Substitutions in a minibinder against a helix-hairpin-helix protein

The target is a Bacteroidota protein containing a class 1 helix-hairpin-helix DNA-binding motif, and the sequence used here may be just one domain of it.

Target sequence: MLDNKEIIRQINLYAAVLELKGENEFRIRSYNNAVFSLERLEEPLFGKSLAELEKMPGIGKAIAAKIDEANREGMFHQLREALENFPPGVIDMLGIEGLGTKKVRILWQELGIEDTEQLLQACENNQIAELKGFGKKTQENIRQALLFRQASANKLHCDEAEVLAAQLEQYLRQTYPGIQLST

The starting design is a helical minibinder of 69 residues: GKEEVLEILREVKERHPNFEDIKALIEYFEEHYSEEYLEEVAEKLKENADNPYGVFDVFIEYFDKYGDR

Predicted starting complex, target first:
Amino acid sequence: MLDNKEIIRQINLYAAVLELKGENEFRIRSYNNAVFSLERLEEPLFGKSLAELEKMPGIGKAIAAKIDEANREGMFHQLREALENFPPGVIDMLGIEGLGTKKVRILWQELGIEDTEQLLQACENNQIAELKGFGKKTQENIRQALLFRQASANKLHCDEAEVLAAQLEQYLRQTYPGIQLST
Amino acid sequence: GKEEVLEILREVKERHPNFEDIKALIEYFEEHYSEEYLEEVAEKLKENADNPYGVFDVFIEYFDKYGDR
């Protein structure tokens, strides 16, 4: 069962992937405006029909279709396909404090950095400080954030697996009614 | 056509003067448009012009369908 925060997270993530790919600025703005509307809703999005979603304030046909699909399948297909065809470690870099999509795009496109381990190595080799928009202080902040996240991830490793398993379980139950699952 | 879409967008701007992204969208559309799909966009905007977020939803559908053309 998806709450409104998870639906908003998926739409934000899709917009971030589009931005990393260099998509049209107004396509990105359109999704950001949709997120703004969704953040103001007090009613649950889960359990509503497509027609009911289309009538909610600030939700149009395009976003309603994505929400309806996410409710049925766990994730709307455009996001699923984008993640399947995109380096997952590049998306992980968006979680690093101080790194927005513009900086992550530079790291990915100019240095070929595709995950946080490669990013940490580049920081230790002083390769990030030479990029436009970075510098030694920014590189050190990134390095420290990566080390902190690495330490925290060792303590939370099994929680990540539980989240992924729940998302997969929801997808399978919606796609194959009556399936019996165990994790 | 183009002028029909722009007229609808300007009316939305008049009704929602504090929605800054509408002005930016109008400026973009005056310089970057596809004639092939403007009738479809205009019809959908007529149905969704009361809400600026509905306007951007129409453009989500447009970009998802036709890309950056």
């Amino acid at each position: 069962m998806l709450d409104n925060k998870e639906i908003i997270r998926q739409i934000n993530l899709y917009a971030a992937v589009l931005e990393l790919k260099g998509e049209n600025e107004f396509r990105i703005r359109s999704y950001n405006n949709a997120v703004f509307s969704l953040e103001r809703l007090e009613e649950p999005l889960f359990g509503k029909s497509l027609a009911e979603l289309e009538k909610m304030p600030g939700i149009g046909k395009a976003i309603a279709a994505k929400i309806d699909e996410a409710n049925r399948e766990g994730m709307f297909h455009q996001l699923r396909e984008a993640l399947e065809n995109f380096p997952p470690g590049v998306i992980d870099m968006l979680g690093i404090e101080g790194l927005g999509t513009k900086k992550v795009r530079i790291l990915w496109q100019e240095l070929g950095i595709e995950d946080t381990e490669q990013l940490l190595q580049a920081c230790e080799n002083n390769q990030i400080a030479e990029l436009k928009g970075f510098g030694k202080k920014t590189q050190e902040n990134i390095r420290q954030a990566l080390l902190f996240r690495q330490a925290s991830a060792n303590k939370l490793h099994c929680d990540e697996a539980e989240v992924l398993a729940a998302q997969l379980e929801q997808y399978l139950r919606q796609t194959y009614p009556g399936i019996q699952l165990s994790t | 056509g183009k002028e029909e879409v722009l007229e609808i967008l300007r009316e939305v701007k008049e009704r929602h003067p504090n929605f800054e992204d509408i002005k930016a969208l109008i400026e973009y559309f005056e310089e970057h448009y596809s004639e092939e799909y403007l009738e479809e966009v205009a019809e959908k905007l007529k149905e969704n012009a009361d809400n600026p977020y509905g306007v951007f939803d129409v453009f989500i559908e447009y970009f998802d369908k036709y890309g950056d053309r």

The site on the target has two parts. One runs from the loop residues E23 and N24 into a helix bearing F26, R27, R29, S30, Y31, N33, A34, F36 and S37. The other is the glycine-rich loop from P57 to G60 and the helix after it, with K61, A62, I63 and K66. The binder faces this surface mainly with its second and fourth helices.

All structures and binding effects described here are computed predictions, and none is an experimental measurement. Each mutant is made from the working design, meaning the best so far, and is compared with it.

E4K+A24D is expected to reduce affinity. Binder E4, in the first helix, has no lasting contact with the target, while A24, in the second, rests against the target's F26. The mutant cannot be placed on the target with confidence. A charged carboxylate is a poor partner for an aromatic face, which makes A24D the likelier cause, but the two substitutions are not separated here. The starting design remains the working design.

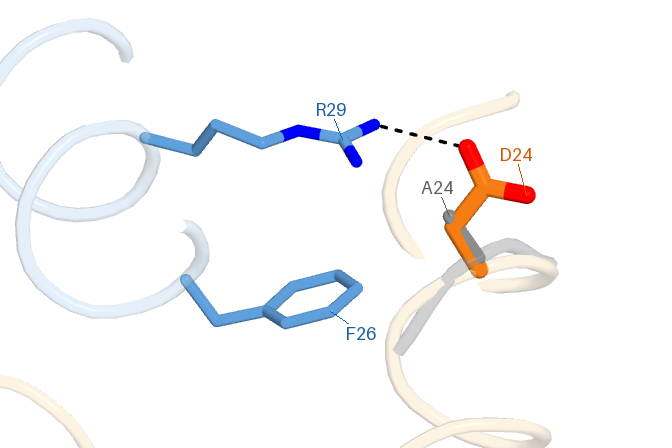
A24D beside target F26 and R29, with the old side chain in gray, the new one in orange and target residues in blue. Only one of the repeated predictions is pictured each time, with dashes for its possible hydrogen bonds; a bond that most other predictions lack is treated as absent in the text.

With F19T, predicted binding is weaker. The binder's F19 sits in the loop before the second helix and leans on target N33, a contact that threonine does not maintain. A small, polar, branched side chain may also support the loop less well than a large hydrophobic one. The substitution is dropped.

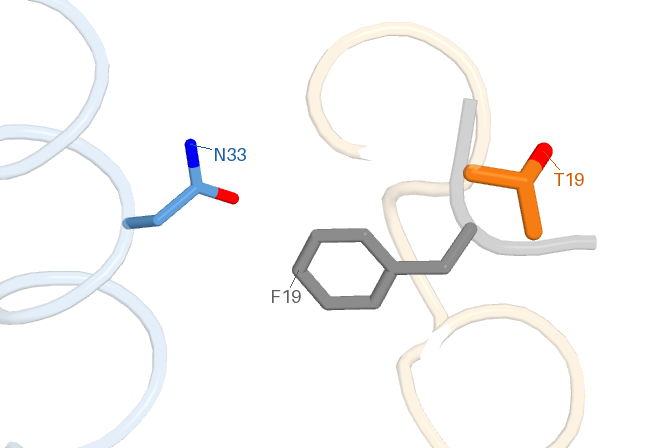
F19T and the target's N33.

D21E+F63I is predicted to bind much more weakly. On the binder's second helix, D21 forms a salt bridge with target R29 and a hydrogen bond with N33. On the fourth, F63 lies against target N24, F26 and R27. The mutant has no reliable binding geometry. Glutamate keeps the charge but carries it farther out, and isoleucine replaces a broad ring with a shorter, branched group. Either could spoil the fit, and neither is kept.

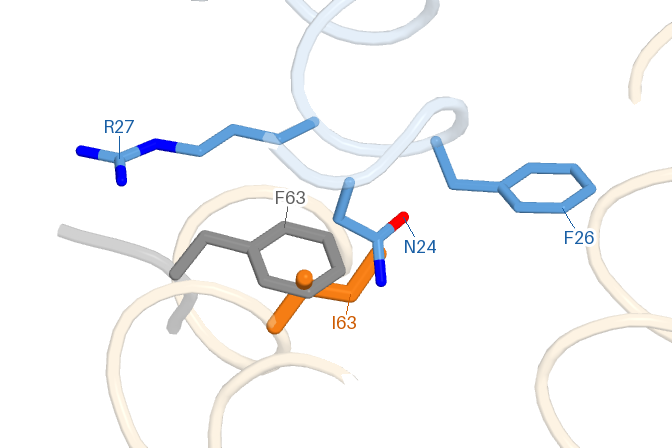
F63I, laid onto the earlier design's pose, with target N24, F26 and R27.

For D64S+D68Q, predicted affinity is far lower. Binder D64, on the fourth helix, pairs with the positive charges of target R27 and K66 and hydrogen bonds to Y31. D68, in the binder's tail, has no persistent partner. The mutant's placement is uncertain. Serine cannot form those salt bridges, so D64S is the natural suspect, although both substitutions remove negative charge near a basic patch. The working design keeps both aspartates.

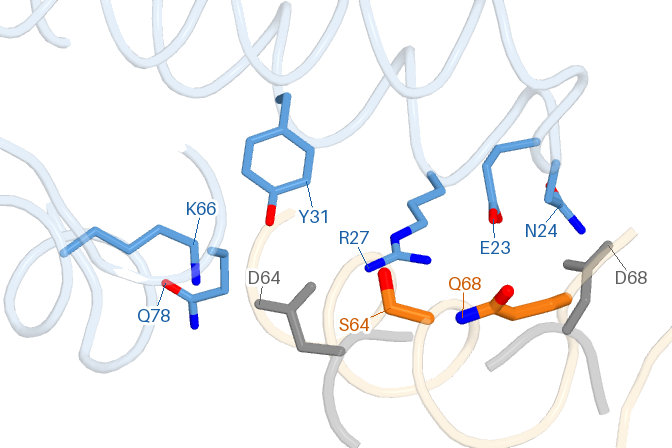
D64S+D68Q, laid onto the earlier design's pose, near target residues including R27, Y31 and K66.

Y28F+Y53S underperforms in silico. The binder's Y28, on the second helix, touches target N24 and F26 and hydrogen bonds to N24. Y53, on the fourth, covers target N33, F36 and S37. No dependable arrangement emerges for the mutant. Phenylalanine gives up only a hydroxyl, whereas serine gives up a whole ring, so Y53S plausibly costs more, though the pair cannot establish that. Both tyrosines stay.

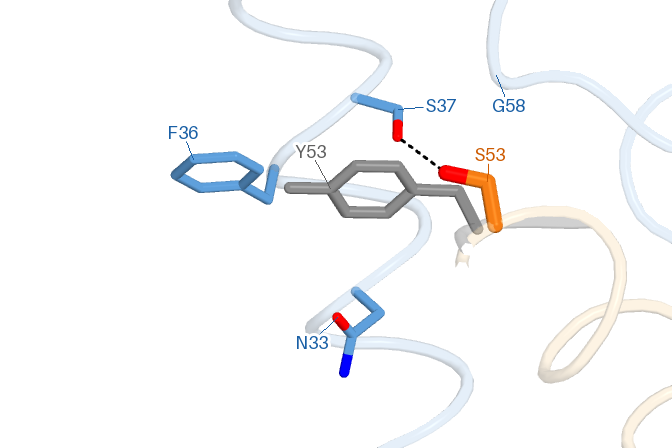
Y53S with target N33, F36, S37 and G58.

F19L+Y33D is expected to enhance affinity. Leucine at binder position 19 loses the contact with target N33, and binder position 33, in a loop, makes no regular contact as either tyrosine or aspartate. Elsewhere, the binder's D21 now nestles against target R29 as well as forming its salt bridge. These contacts do little to explain the gain. Since threonine and leucine both let go of N33, that loss alone is unlikely to decide the outcome. Leucine may preserve the loop's hydrophobic support, or Y33D may supply the benefit. This mutant becomes the working design.

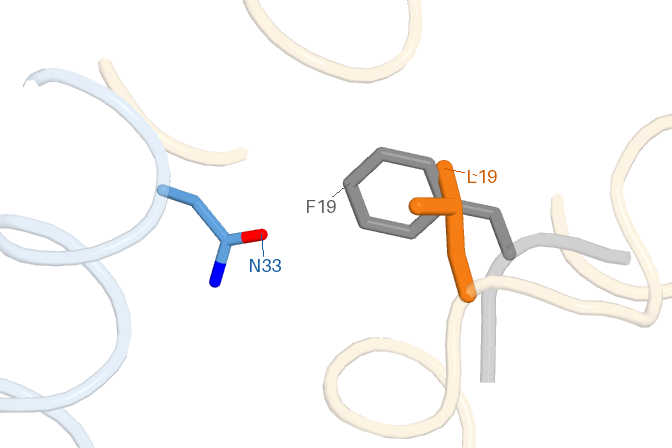
F19L and the target's N33.

L25Q is predicted to bind far more weakly. Binder L25, on the second helix, makes a hydrophobic contact with target F26, and with glutamine there the complex cannot be modelled confidently. As a single substitution, this is direct evidence that the position matters. The likely reason is that a polar amide must shed water to lie against the ring and gets no hydrogen bond in return. Leucine is retained.

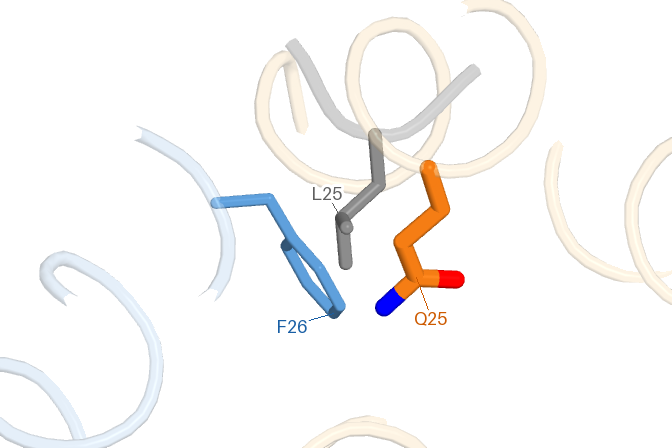
L25Q next to the target's F26.

Predicted affinity is much lower for F56Y+I60V. Both residues belong to the binder's fourth helix. F56 meets target S30 and N33, and I60 fits among target S30, Y31, A62 and I63, spanning the two parts of the site. The mutant's position on the target is left in doubt. An added hydroxyl may crowd the surface, and the smaller valine may leave a gap, but their effects cannot be told apart. Both substitutions are discarded.

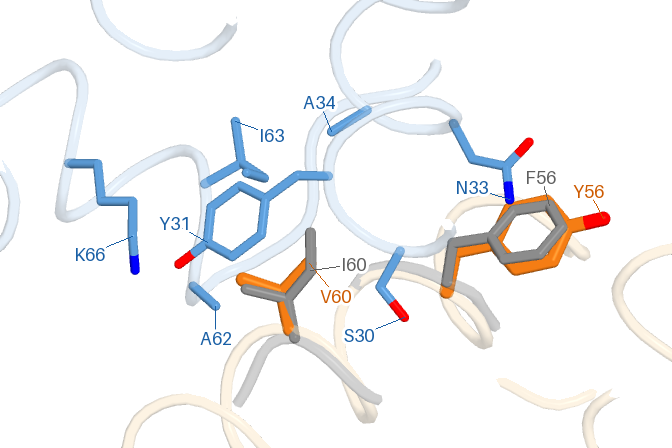
F56Y+I60V among target residues including S30, Y31, N33, A62 and I63.

D21R is expected to reduce affinity sharply. The binder's aspartate lies against target R29, pairs with its charge and hydrogen bonds to N33, whereas the arginine mutant finds no trustworthy pose. Arginine probably repels R29 and is too long for the space. Together with the earlier mutant containing glutamate, this suggests that a short acid suits the position, and D21 stays.

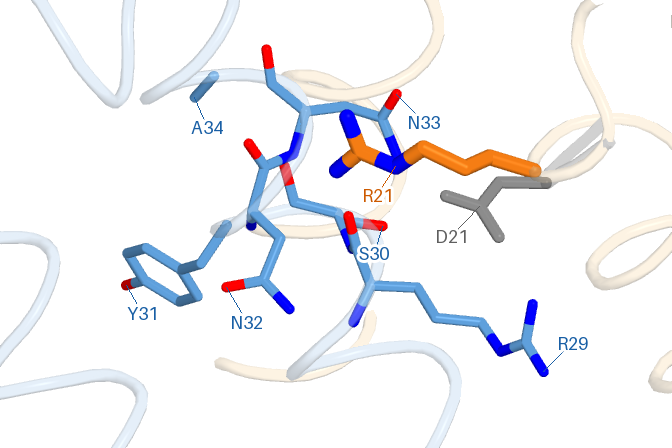
D21R, laid onto the earlier design's pose, with target R29, N33 and their neighbours.

G67P outperforms the working design in silico. Binder G67, just past the fourth helix, has no stable contact, and proline there only grazes target E23 and R27. Farther along the tail, the binder's R69 gains a backbone hydrogen bond with target N24. Proline restricts the backbone much more than glycine does, so it may hold the tail in a shape that allows this bond. G67P is carried forward.

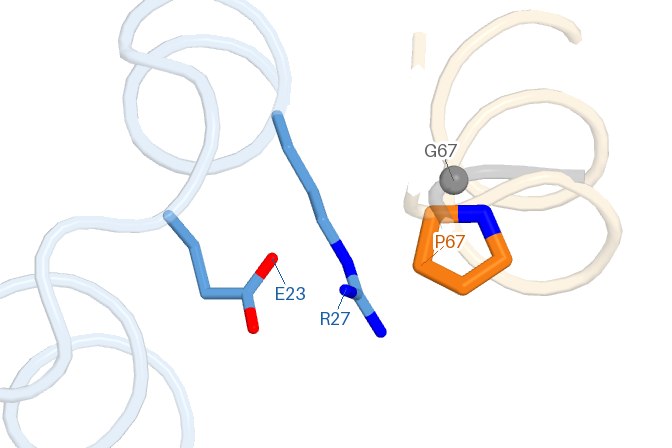
G67P near target E23 and R27.

With F56W, predicted binding is much weaker. Tryptophan still meets target S30 and N33, as the binder's phenylalanine does, but the nearby binder residue Y53 loses its contact with N33. The larger ring may be pushing its neighbour aside. Both enlargements tried at position 56, tyrosine in a pair and tryptophan alone, are consistent with a space that has little room to spare. F56 is kept.

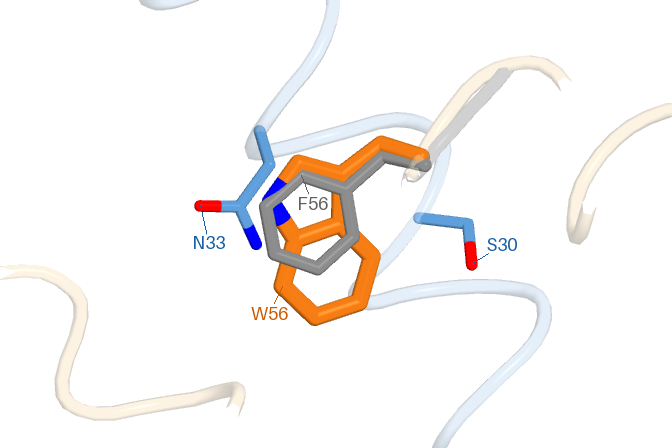
F56W against target S30 and N33.

E31R+G54V is predicted to bind more tightly. Neither original binder residue has a sustained contact with the target. R31, on the second helix, now brushes target F26, and V54, on the fourth, settles against target G58. Glycine leaves the target's backbone exposed, so a compact hydrophobic side chain can approach closely. That makes valine an appealing explanation, although arginine may contribute too. Both enter the working design.

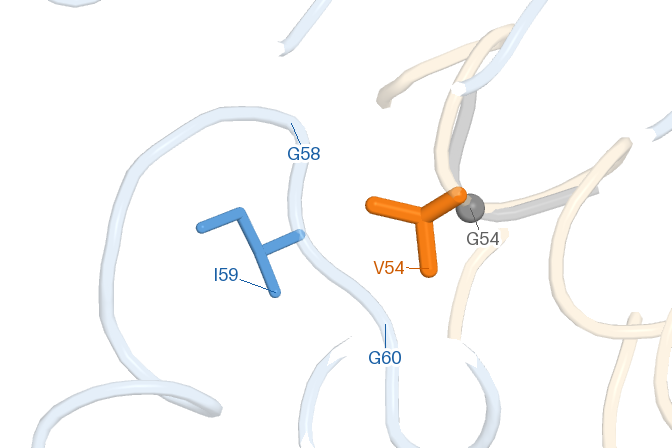
G54V beside target G58, I59 and G60.

Predicted affinity is higher with E43R+N51D. Binder position 43, on the third helix, has no steady partner before or after. N51, in the loop leading to the fourth helix, only skims target G58, while D51 hydrogen bonds to its backbone. The binder's Y53 also gains contact with G58. A carboxylate is a good acceptor for a backbone NH and may draw the two loops together, though an indirect effect of E43R cannot be excluded. The pair is carried forward.

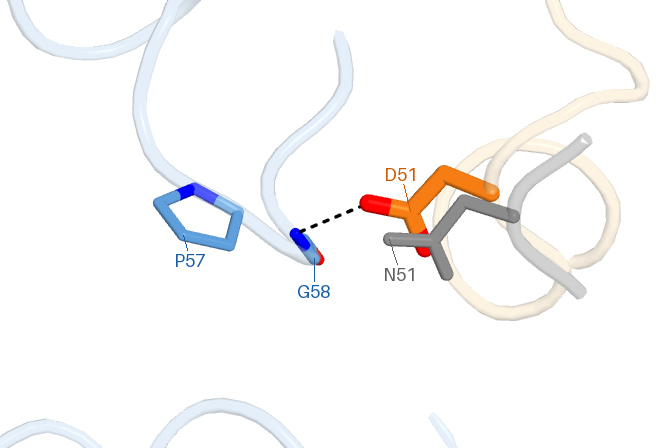
N51D with target P57 and G58.

A24D+K44R underperforms in silico. At this stage binder A24 touches target F26 and R29. Aspartate keeps both contacts and adds a salt bridge with R29, and R44, on the third helix, reaches target K61 where lysine had no regular contact. Added contacts therefore need not improve a design. The cost of placing a charge against F26 may outweigh the salt bridge, which would fit both mutants containing A24D. However, that substitution is never tested alone, and R44 brings like charges together. Neither is adopted.

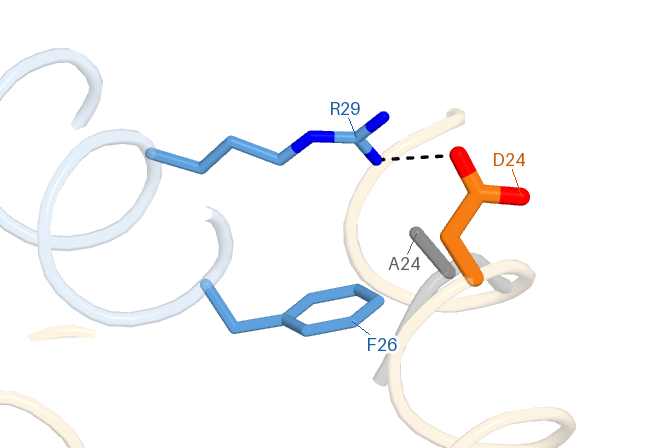
A24D with target F26 and R29.

P67Y leaves predicted affinity about the same. Where the binder's proline lightly touches target E23 and R27, tyrosine lies against N24 and R27 and hydrogen bonds to N24. Binder Y28 also picks up a contact with N24. The new interactions may merely offset the loss of proline's rigidity, and both residues are less flexible than the original glycine. The working design keeps proline.

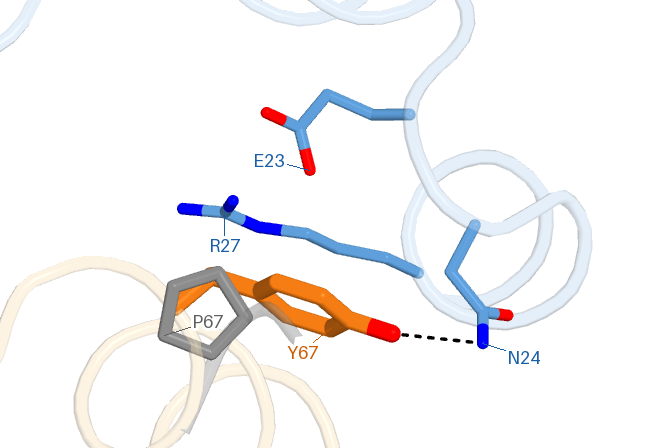
P67Y near target E23, N24 and R27.

The best design overall carries F19L+E31R+Y33D+E43R+N51D+G54V+G67P. It is predicted to bind far more tightly than the starting design, and its interface is modelled with confidence.

Final sequence: GKEEVLEILREVKERHPNLEDIKALIEYFERHDSEEYLEEVARKLKENADDPYVVFDVFIEYFDKYPDR

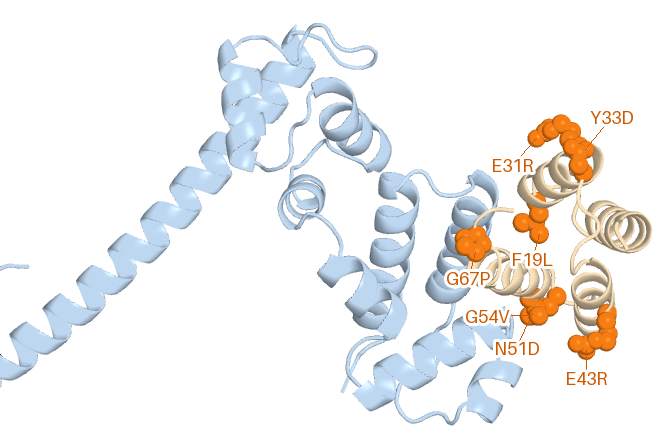
The whole final complex, with the target in pale blue, the binder in pale orange and the side chains that differ from the start as orange spheres.

Against this target, the predictions favor short acids facing the basic residues: binder D21 for target R29 and N33, and binder D64 for target R27, K66 and Y31. Binder D57 hydrogen bonds to the target backbone from G60 to I63, as suits an acid at the start of a helix, although it is never varied.

They also favor nonpolar surface around target F26, supplied by binder A24, L25, Y28 and F63. Along the fourth helix, binder Y53, F56 and I60 provide closely fitted aromatic and aliphatic side chains for the surface from target S30 to S37 and for A62 and I63. Of these hydrophobic positions, only L25 and F56 are tested individually.

The predicted gains come with substitutions outside this core. Binder D51 and V54, each introduced as half of a pair, offer an acceptor and a compact hydrophobic group to the target's G58 loop, with V54 also reaching G60 in the final design. Proline or tyrosine serves at binder position 67, and R69 adds a backbone hydrogen bond with target N24. The predictions argue against polar or charged replacements at binder positions 24 and 25, a positive charge at 21, a larger ring at 56 and threonine at 19. They also suggest caution about shrinking the central side chains or removing the acid at 64.